# Side-chain replacements in a minibinder for a Bacteroides S24/S26 family peptidase

The target was an S24/S26 family peptidase from Bacteroides, possibly a single domain of it.

Target sequence: MKKTFDNVVLLSEVHRLVRRGYAVTIPVRGNSMLPFLADGRDAVVLRAHESSSLRVGTLALVRTGDGRIVLHRIVRRNGRHLWLQGDGNVAQMEEADLADVLAVAVAVVRKERTYPVSGRAWRFYSWCWLHLGHWRRYVLAVYRRLAL

Starting minibinder sequence: DLKEKAIKLFSFFLKANLPDVPDKKIKKAAKEFVEFALKNDPKAEKLFEANLKQAKKILGIDFSDQ

Computed backbone of the complex, before any changes:
């Protein structure tokens, strides 16, 4: 059995573990972070966060106002207020407060390789994605046509 | 040529994310996308230039070399 867990219960336990100083690796579930993260291909390494580490481009685990926990990219920040969006979700954005952030991604695990967020691949990918704007849907369409 | 550089960059991006797709299919899709963007969006040139500059800055890759 894959180390796939019930979303809300598992992700709350992730929060507890990262607060104690652990790095927690979870498999990617769903397609909301395509093309960067794919279900069945990728896992993410999560750690505790500091307010200064919650910059635009950061992939954060947050609790939304409806109680869901999502792993999405911070696309805008104003003080304590965050806007997040899944890379594969061009229509919808989430809002959160700093207090709603449970953890941040520090690395991606793909095919036995680990790509830290300080690494060049992550920084380039994140920069490009943040600057595509309305072109995201066309890039996703190309990706999906080739992959799915 | 900006078009050719953009095609190489997008091919690099697609191949990194889809390593099992044949290179020929990757390049065809990248070409179609870049040509569509340049034809239909006056801001596409600036976007591709910015992406190429960031690839050089962050990855150390200059797609003008082939």
């Amino acid at each position: 059995m894959k180390k796939t867990f019930d979303n809300v219960v598992l992700l709350s336990e992730v929060h507890r573990l990262v607060r104690r100083g652990y790095a927690v690796t979870i498999p990617v579930r769903g397609n909301s972070m395509l093309p960067f993260l794919a279900d069945g291909r990728d896992a993410v390494v999560l750690r505790a966060h500091e307010s200064s580490s919650l910059r635009v481009g950061t992939l954060a685990l947050v609790r939304t106002g409806d109680g869901r926990i999502v792993l999405h990219r911070i696309v805008r920040r104003n003080g304590r207020h965050l806007w997040l969006q899944g890379d594969g979700n061009v229509a919808q954005m989430e809002e959160a407060d700093l207090a709603d952030v449970l953890a941040v991604a520090v690395a991606v695990v793909r095919k036995e390789r680990t790509y830290p967020v300080s690494g060049r691949a992550w920084r380039f990918y994140s920069w490009c994605w943040l600057h595509l704007g309305h072109w995201r849907r066309y890039v996703l369409a190309v990706y999906r046509r080739l992959a799915l | 040529d900006l078009k050719e550089k953009a095609i190489k960059l997008f091919s690099f991006f697609l191949k990194a994310n889809l390593p099992d797709v044949p290179d020929k299919k990757i390049k065809k899709a990248a070409k179609e996308f870049v040509e569509f963007a340049l034809k239909n969006d006056p801001k596409a040139e600036k976007l591709f230039e910015a992406n190429l500059k960031q690839a050089k800055k962050i990855l150390g890759i200059d797609f003008s070399d082939q």

All structures and outcomes below reflect how a structure prediction model saw the interface, and none was measured in a laboratory.

## Design 1: K25F and A29M

With K25F and A29M in the binder's second helix, computed binding went down sharply from the start. Lys25 had grazed the target's Leu146, and Ala29 had rested against it. The new complex could not be modelled reliably, but the added bulk may have crowded that leucine. The starting design remained the running best.

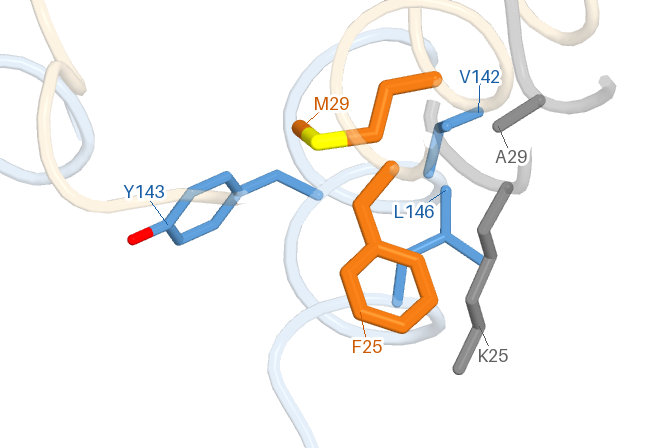
A29M and K25F near the target's Val142, Tyr143 and Leu146, with old side chains in gray, new ones in orange and target residues in blue. Throughout, dashed lines are the polar contacts of just the one model drawn; some don't hold up in repeat predictions, and the text doesn't count them.

## Design 2: F10Q and N17Q

The first-helix replacements F10Q and N17Q were computed to be unfavorable and were dropped. Phe10 had covered the target's Val139 and Val142, while Asn17 made a backbone hydrogen bond with its Arg41. No dependable binding mode emerged. Polar glutamine plausibly suited the valines poorly, although the two effects could not be separated.

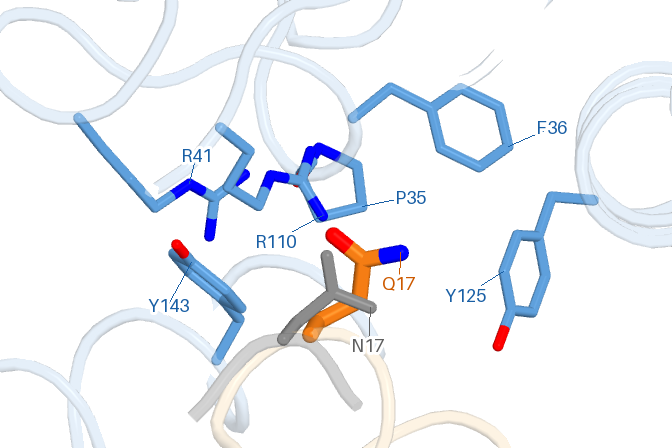
N17Q with the target's Pro35, Phe36, Arg41, Arg110, Tyr125 and Tyr143.

## Design 3: L18A

L18A alone weakened the modelled interaction and was not kept. From the loop after the binder's first helix, Leu18 had reached the target's Tyr143, Leu146 and Ala147. The alanine variant's placement was uncertain, but a methyl group probably covered too little of this nonpolar patch in the starting background.

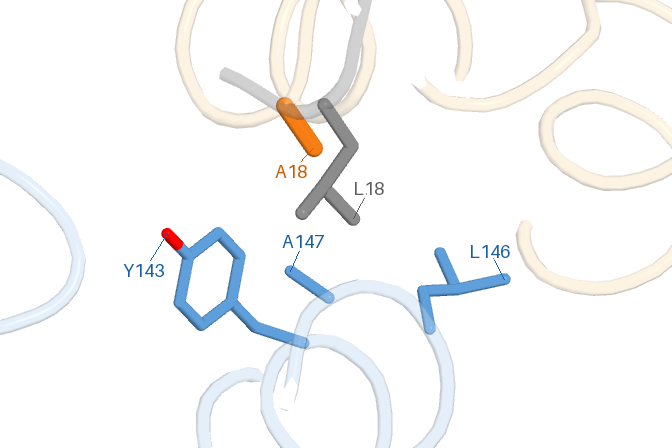
L18A beside the target's Tyr143, Leu146 and Ala147.

## Design 4: F33R and L59F

Combining F33R with L59F lowered computed binding greatly, leaving the running best unchanged. Phe33, in the second helix, had nestled among the target's Trp135, Tyr138, Val139 and Val142, and Leu59, in the third, had met its Arg120 and Phe124. Burying a charge among hydrophobic residues is costly, making arginine the likelier cause, though neither replacement was isolated and no trustworthy arrangement was found.

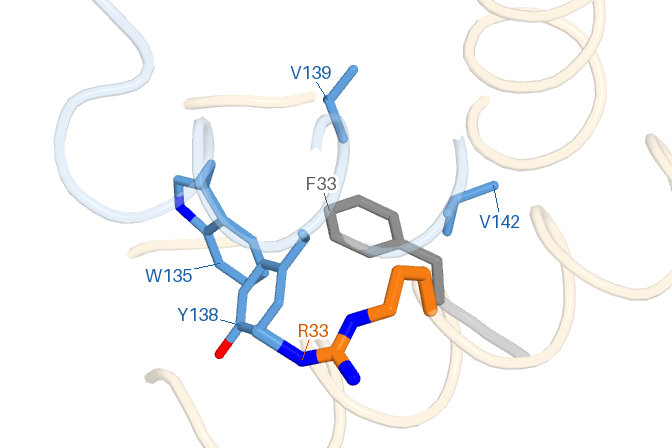
F33R among the target's Trp135, Tyr138, Val139 and Val142.

## Design 5: N17Q and A44M

When N17Q was paired with A44M, the modelled interaction got stronger, and this design became the running best. The longer Gln17 kept the backbone hydrogen bond with the target's Arg41, lay against its Phe36 and Tyr143, and hydrogen-bonded to its Tyr125. In the third helix, Met44 reached the target's Trp135, where alanine had made no lasting contact.

The binder's Phe13 also gained the target's Phe36, while binder residues Asp41 and Leu47 lost a hydrogen bond to His134 and contact with Trp135, respectively. Better coverage of aromatic surfaces may explain the gain, but neither replacement could be credited alone.

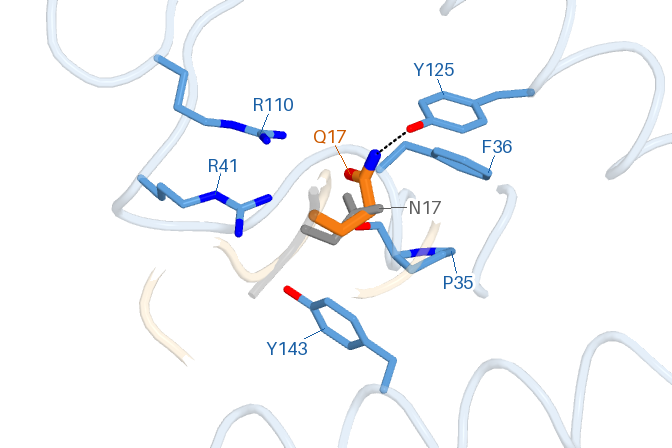
N17Q amid the target's Pro35, Phe36, Arg41, Arg110, Tyr125 and Tyr143.

## Design 6: L9F

Computed binding went down with L9F, which was discarded. The new first-helix ring retained leucine's contact with the target's Phe124 and added Cys128. However, the binder's Phe10 lost the target's Val142, and its Phe13 lost the target's Pro35 and Phe36. The larger side chain apparently made its contact at its neighbours' expense.

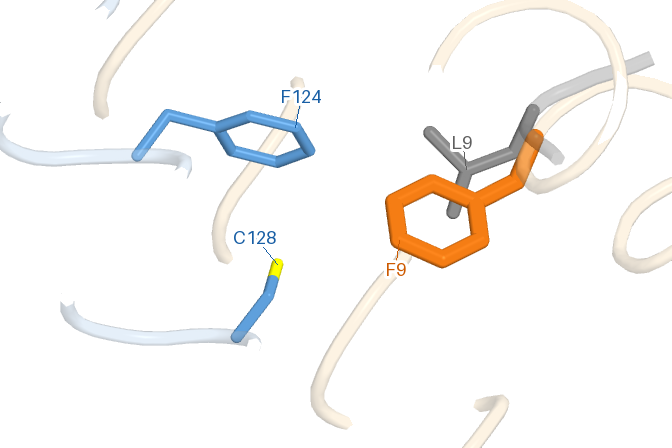
L9F next to the target's Phe124 and Cys128.

## Design 7: K25W and E32Q

K25W and E32Q, both in the second helix, were computed to be highly unfavorable, so the running best stood. Lys25 had only brushed the target's Leu146, whereas Glu32 had formed a salt bridge with its Arg145. Neutral glutamine cannot supply that charge pairing, and tryptophan may have been too bulky. The complex was too uncertain to distinguish these explanations.

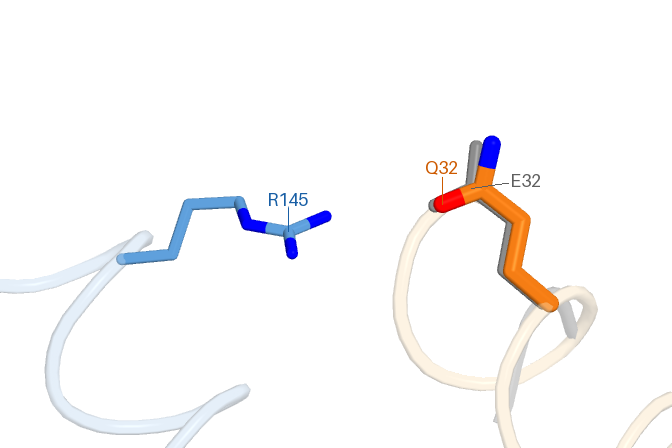
E32Q opposite the target's Arg145.

## Design 8: D41E and I58E

D41E with I58E left computed binding about level, and neither was adopted. In the loop before the third helix, Glu41 still touched the target's Trp135 but lacked aspartate's hydrogen bond to it. Within that helix, Ile58 had contacted the target's Arg120, Arg123 and Phe124; Glu58 kept only Phe124 and formed no salt bridge with either arginine. A new contact between the binder's Leu59 and the target's Ala121 may have offset these losses.

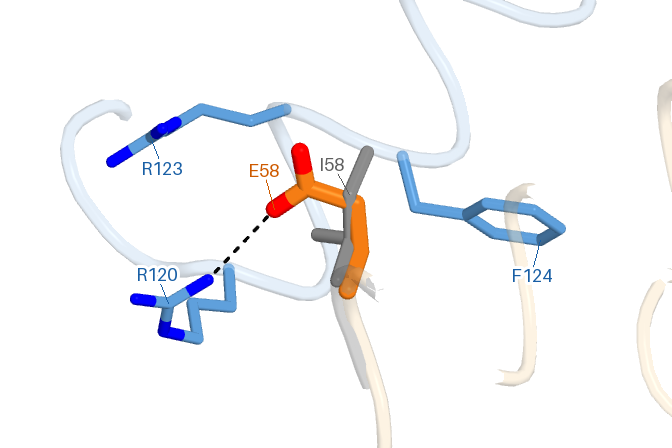
I58E near the target's Arg120, Arg123 and Phe124.

## Design 9: F10M

The modelled interaction was essentially unchanged by F10M, and phenylalanine was retained. Methionine held on to the target's Val139 but not Val142, while the binder's Phe13 picked up the target's Trp129. Position 10 thus seemed to tolerate a flexible hydrophobic side chain in place of a ring.

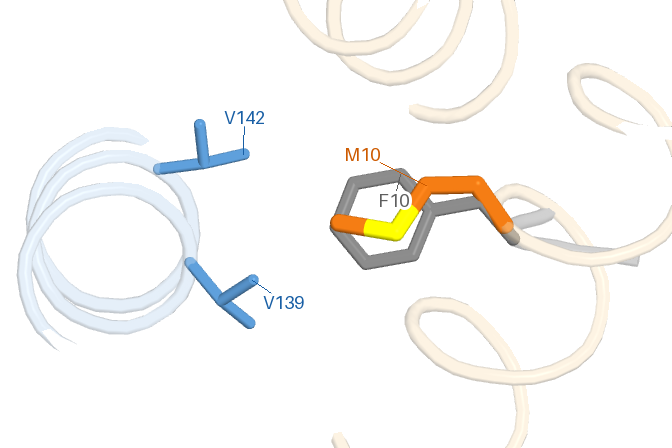
F10M alongside the target's Val139 and Val142.

## Design 10: L18I and F36W

Introducing L18I and F36W made the modelled interaction much weaker, and both were set aside. Leu18 had lain against the target's Tyr143, Leu146 and Ala147, and the binder's second-helix Phe36 against the target's Trp135 and Tyr138. Both replacements stayed hydrophobic, so shape was a plausible problem: isoleucine branches nearer the backbone, and tryptophan needs more room. No reliable structure was available to check this.

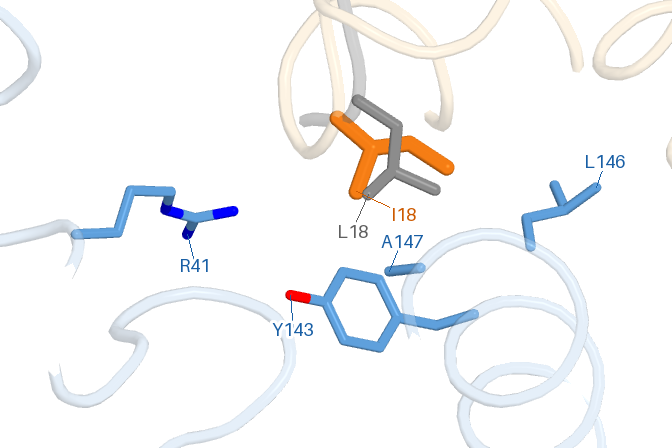
L18I with the target's Arg41, Tyr143, Leu146 and Ala147.

## Design 11: I58M

I58M was computed to be favorable and entered the running best. Methionine kept isoleucine's contacts with the target's Arg123 and Phe124, though not Arg120, and the binder's Leu59 gained the target's Ala121. That gain had also appeared in design 8 without net benefit, so it was an incomplete explanation. A flexible, uncharged chain may have fitted better between the aromatic ring and the arginine's hydrocarbon stem.

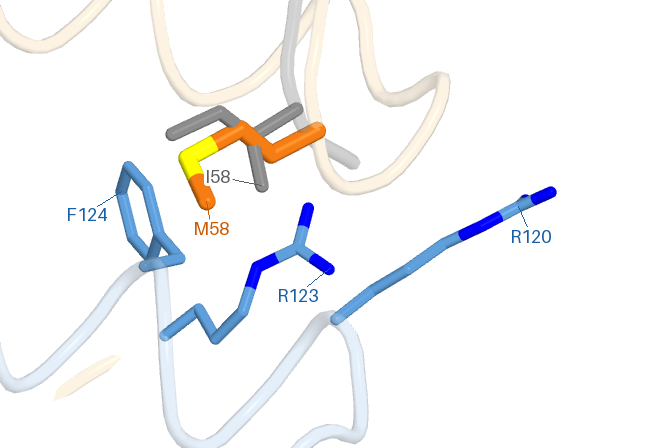
I58M against the target's Arg120, Arg123 and Phe124.

## Design 12: F13Y

Adding a hydroxyl group through F13Y brought computed binding down, and the replacement went no further. Phe13, in the first helix, had touched the target's Pro35, Phe36, Tyr125 and Val139; tyrosine kept only Phe36 and Tyr125. The binder's Phe12 and Ala16 gained the target's Tyr125, and its Asn51 gained Trp127, but its Leu14 and Phe33 lost Leu146 and Val142, respectively. The polar tip probably fitted this largely nonpolar site poorly and shifted the binder.

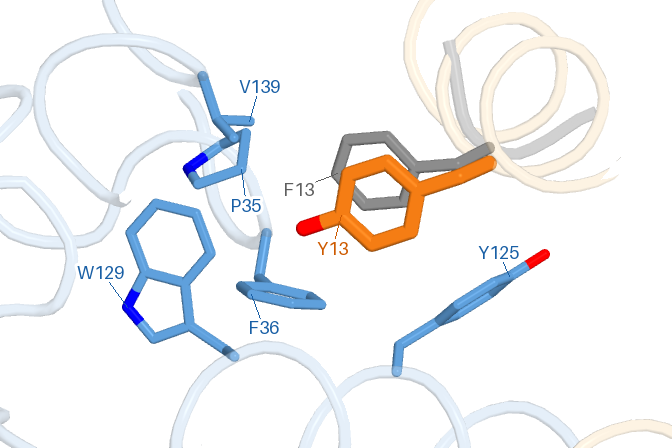
F13Y among the target's Pro35, Phe36, Tyr125, Trp129 and Val139.

## Design 13: L18A and A29G

With L18A and A29G together, computed binding went up, and both were carried forward. Ala18 kept the target's Tyr143 but gave up Leu146 and Ala147. Gly29 only skimmed the target's Val142 and Leu146, whereas alanine had pressed against the latter. The first helix changed partners too: binder residues Phe10, Phe12 and Phe13 gained the target's Leu132, Tyr125 and Trp129, respectively, while Leu9, Phe10 and Leu14 lost its Phe124, Val139 and Val142.

Removing bulk may have let the binder settle differently. Because L18A alone had been unfavorable in design 3, its effect probably depended on Gly29 or on the replacements adopted since.

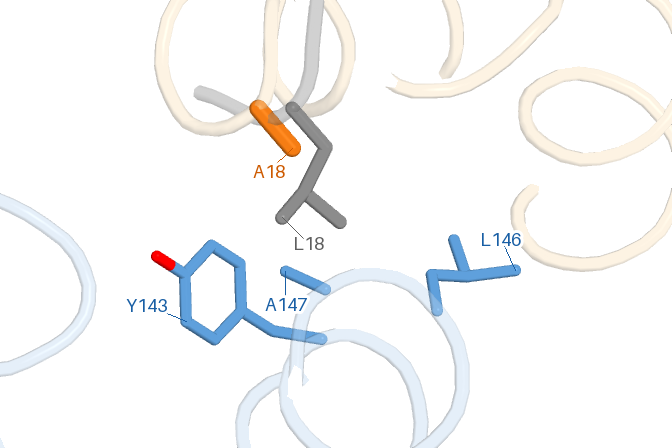
L18A facing the target's Tyr143, Leu146 and Ala147.

## Design 14: L14I and E32A

A large drop in computed binding followed L14I and E32A, and neither was kept. First-helix Leu14 had lightly touched the target's Val139, Val142, Tyr143 and Leu146; isoleucine grazed only Val142 and Leu146. Ala32 made no stable contact, so the salt bridge to the target's Arg145 disappeared. The binder's Val21 also lost the target's Ala147, although its Phe13 gained Cys128. As in design 7, the missing charge pair was a plausible but unisolated cause.

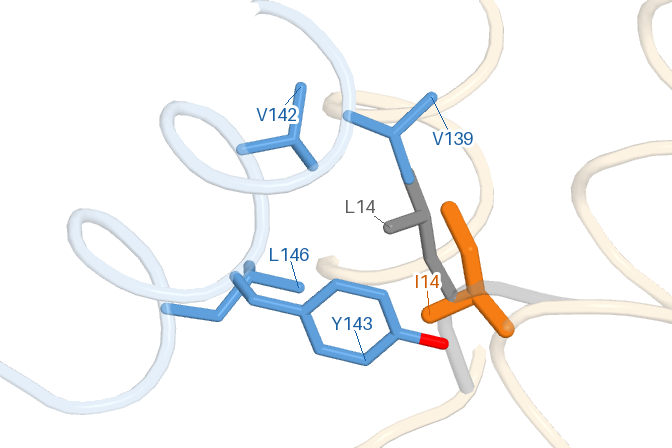
L14I near the target's Val139, Val142, Tyr143 and Leu146.

## Design 15: A16G and Q17N

A16G and the reversion Q17N made little difference to computed binding, and the running best was unchanged. Gly16 preserved a backbone hydrogen bond with the target's Arg110 but lost alanine's contact with Tyr125. Asn17 took up Tyr125, kept the target's Phe36, lost Pro35, and made backbone hydrogen bonds with Tyr143 as well as Arg41. The binder's Leu9 and Phe13 gained the target's Phe124 and Cys128, while its Phe10 and Leu59 lost Leu132 and Ala121. These exchanges apparently balanced, suggesting that glutamine was not essential here.

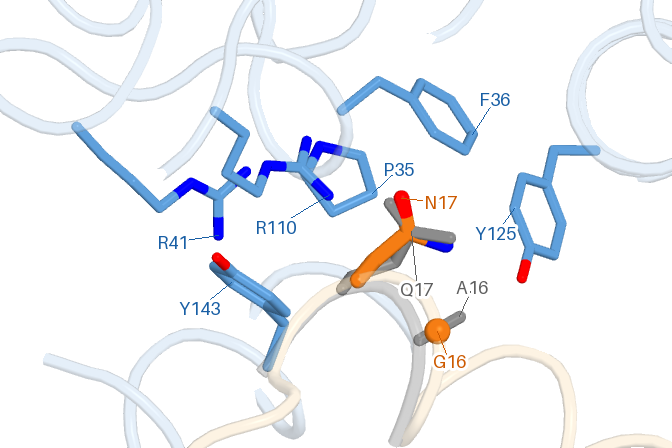
Q17N and A16G with the target's Pro35, Phe36, Arg41, Arg110, Tyr125 and Tyr143.

## Design 16: D41H and Q54E

The combination of D41H and Q54E was computed to be strongly unfavorable and was rejected. His41 stayed against the target's Trp135 without aspartate's hydrogen bond. Third-helix Glu54 kept glutamine's contacts with the target's Phe124 and Trp127, and the binder's Leu9 regained Phe124. These modest changes did not explain so large a decline. Since the hydrogen bond had also vanished in design 8 without net cost, a negative charge beside the aromatic rings may have contributed.

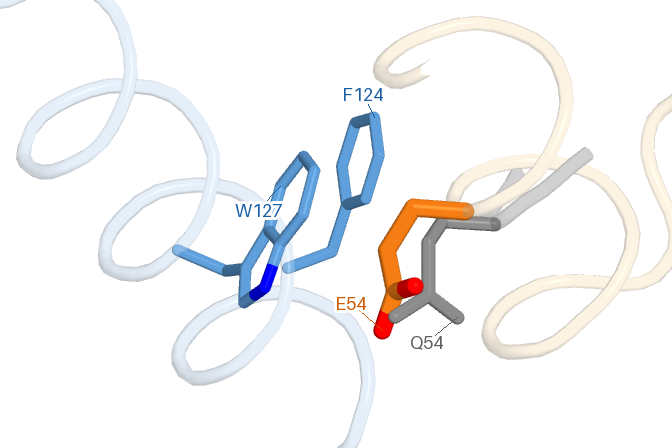
Q54E beside the target's Phe124 and Trp127.

## Design 17: N51F

The modelled interaction got stronger with N51F, which joined the running best. Asn51, in the third helix, had made only glancing contact with the target's Phe124, Trp127 and Cys128. Phenylalanine sat firmly against Trp127, Cys128, His131 and Leu132, probably covering a largely hydrophobic surface that the small amide had left underused.

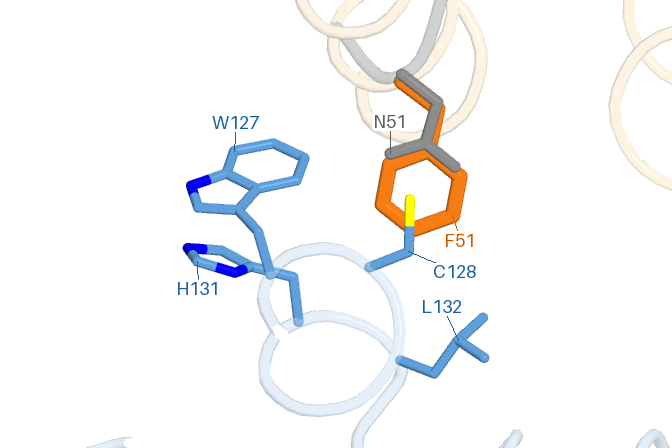
N51F with the target's Trp127, Cys128, His131 and Leu132.

## The resulting binder

Design 17 was the best overall, carrying N17Q, L18A, A29G, A44M, N51F and I58M. Its computed binding was far above that of the start, and its interface was predicted with confidence.

Final sequence: DLKEKAIKLFSFFLKAQAPDVPDKKIKKGAKEFVEFALKNDPKMEKLFEAFLKQAKKMLGIDFSDQ

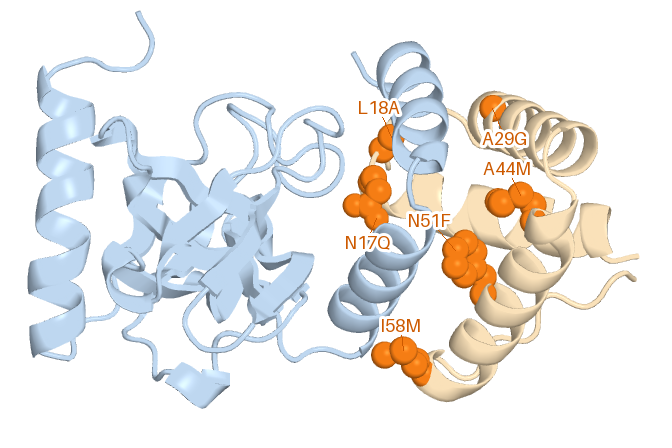
The whole final complex, with the target in pale blue, the binder in pale orange and side chains that differ from the start as orange spheres.

## What the predictions favor against this target

The predictions favored broad hydrophobic coverage of the target's helices. The binder's Phe33, Phe36, Ala37 and Met44 gathered around the target's Trp135, and its Phe13 met the target's Pro35, Phe36, Tyr125 and Trp129. Neutral Gln54, Ala55, Met58 and Leu59 of the binder surrounded the target's Phe124. The clearest single gains came from phenylalanine at binder position 51 and methionine at 58.

The favored polar features were an acid at binder position 32, facing the target's Arg145, and an amide residue at 17, with a backbone hydrogen bond to its Arg41. Small residues at binder positions 18 and 29 were favored as a pair in the later background.

Phenylalanine at binder position 9, tyrosine at 13 and alanine alone at 18 in the starting background were each computed to be unfavorable. On the less certain evidence of paired replacements, the predictions also argued against bulky residues at 25, 29 and 36, isoleucine at 14 or 18, glutamine at 10, charge at 33 or 54, and removal of the acid at 32.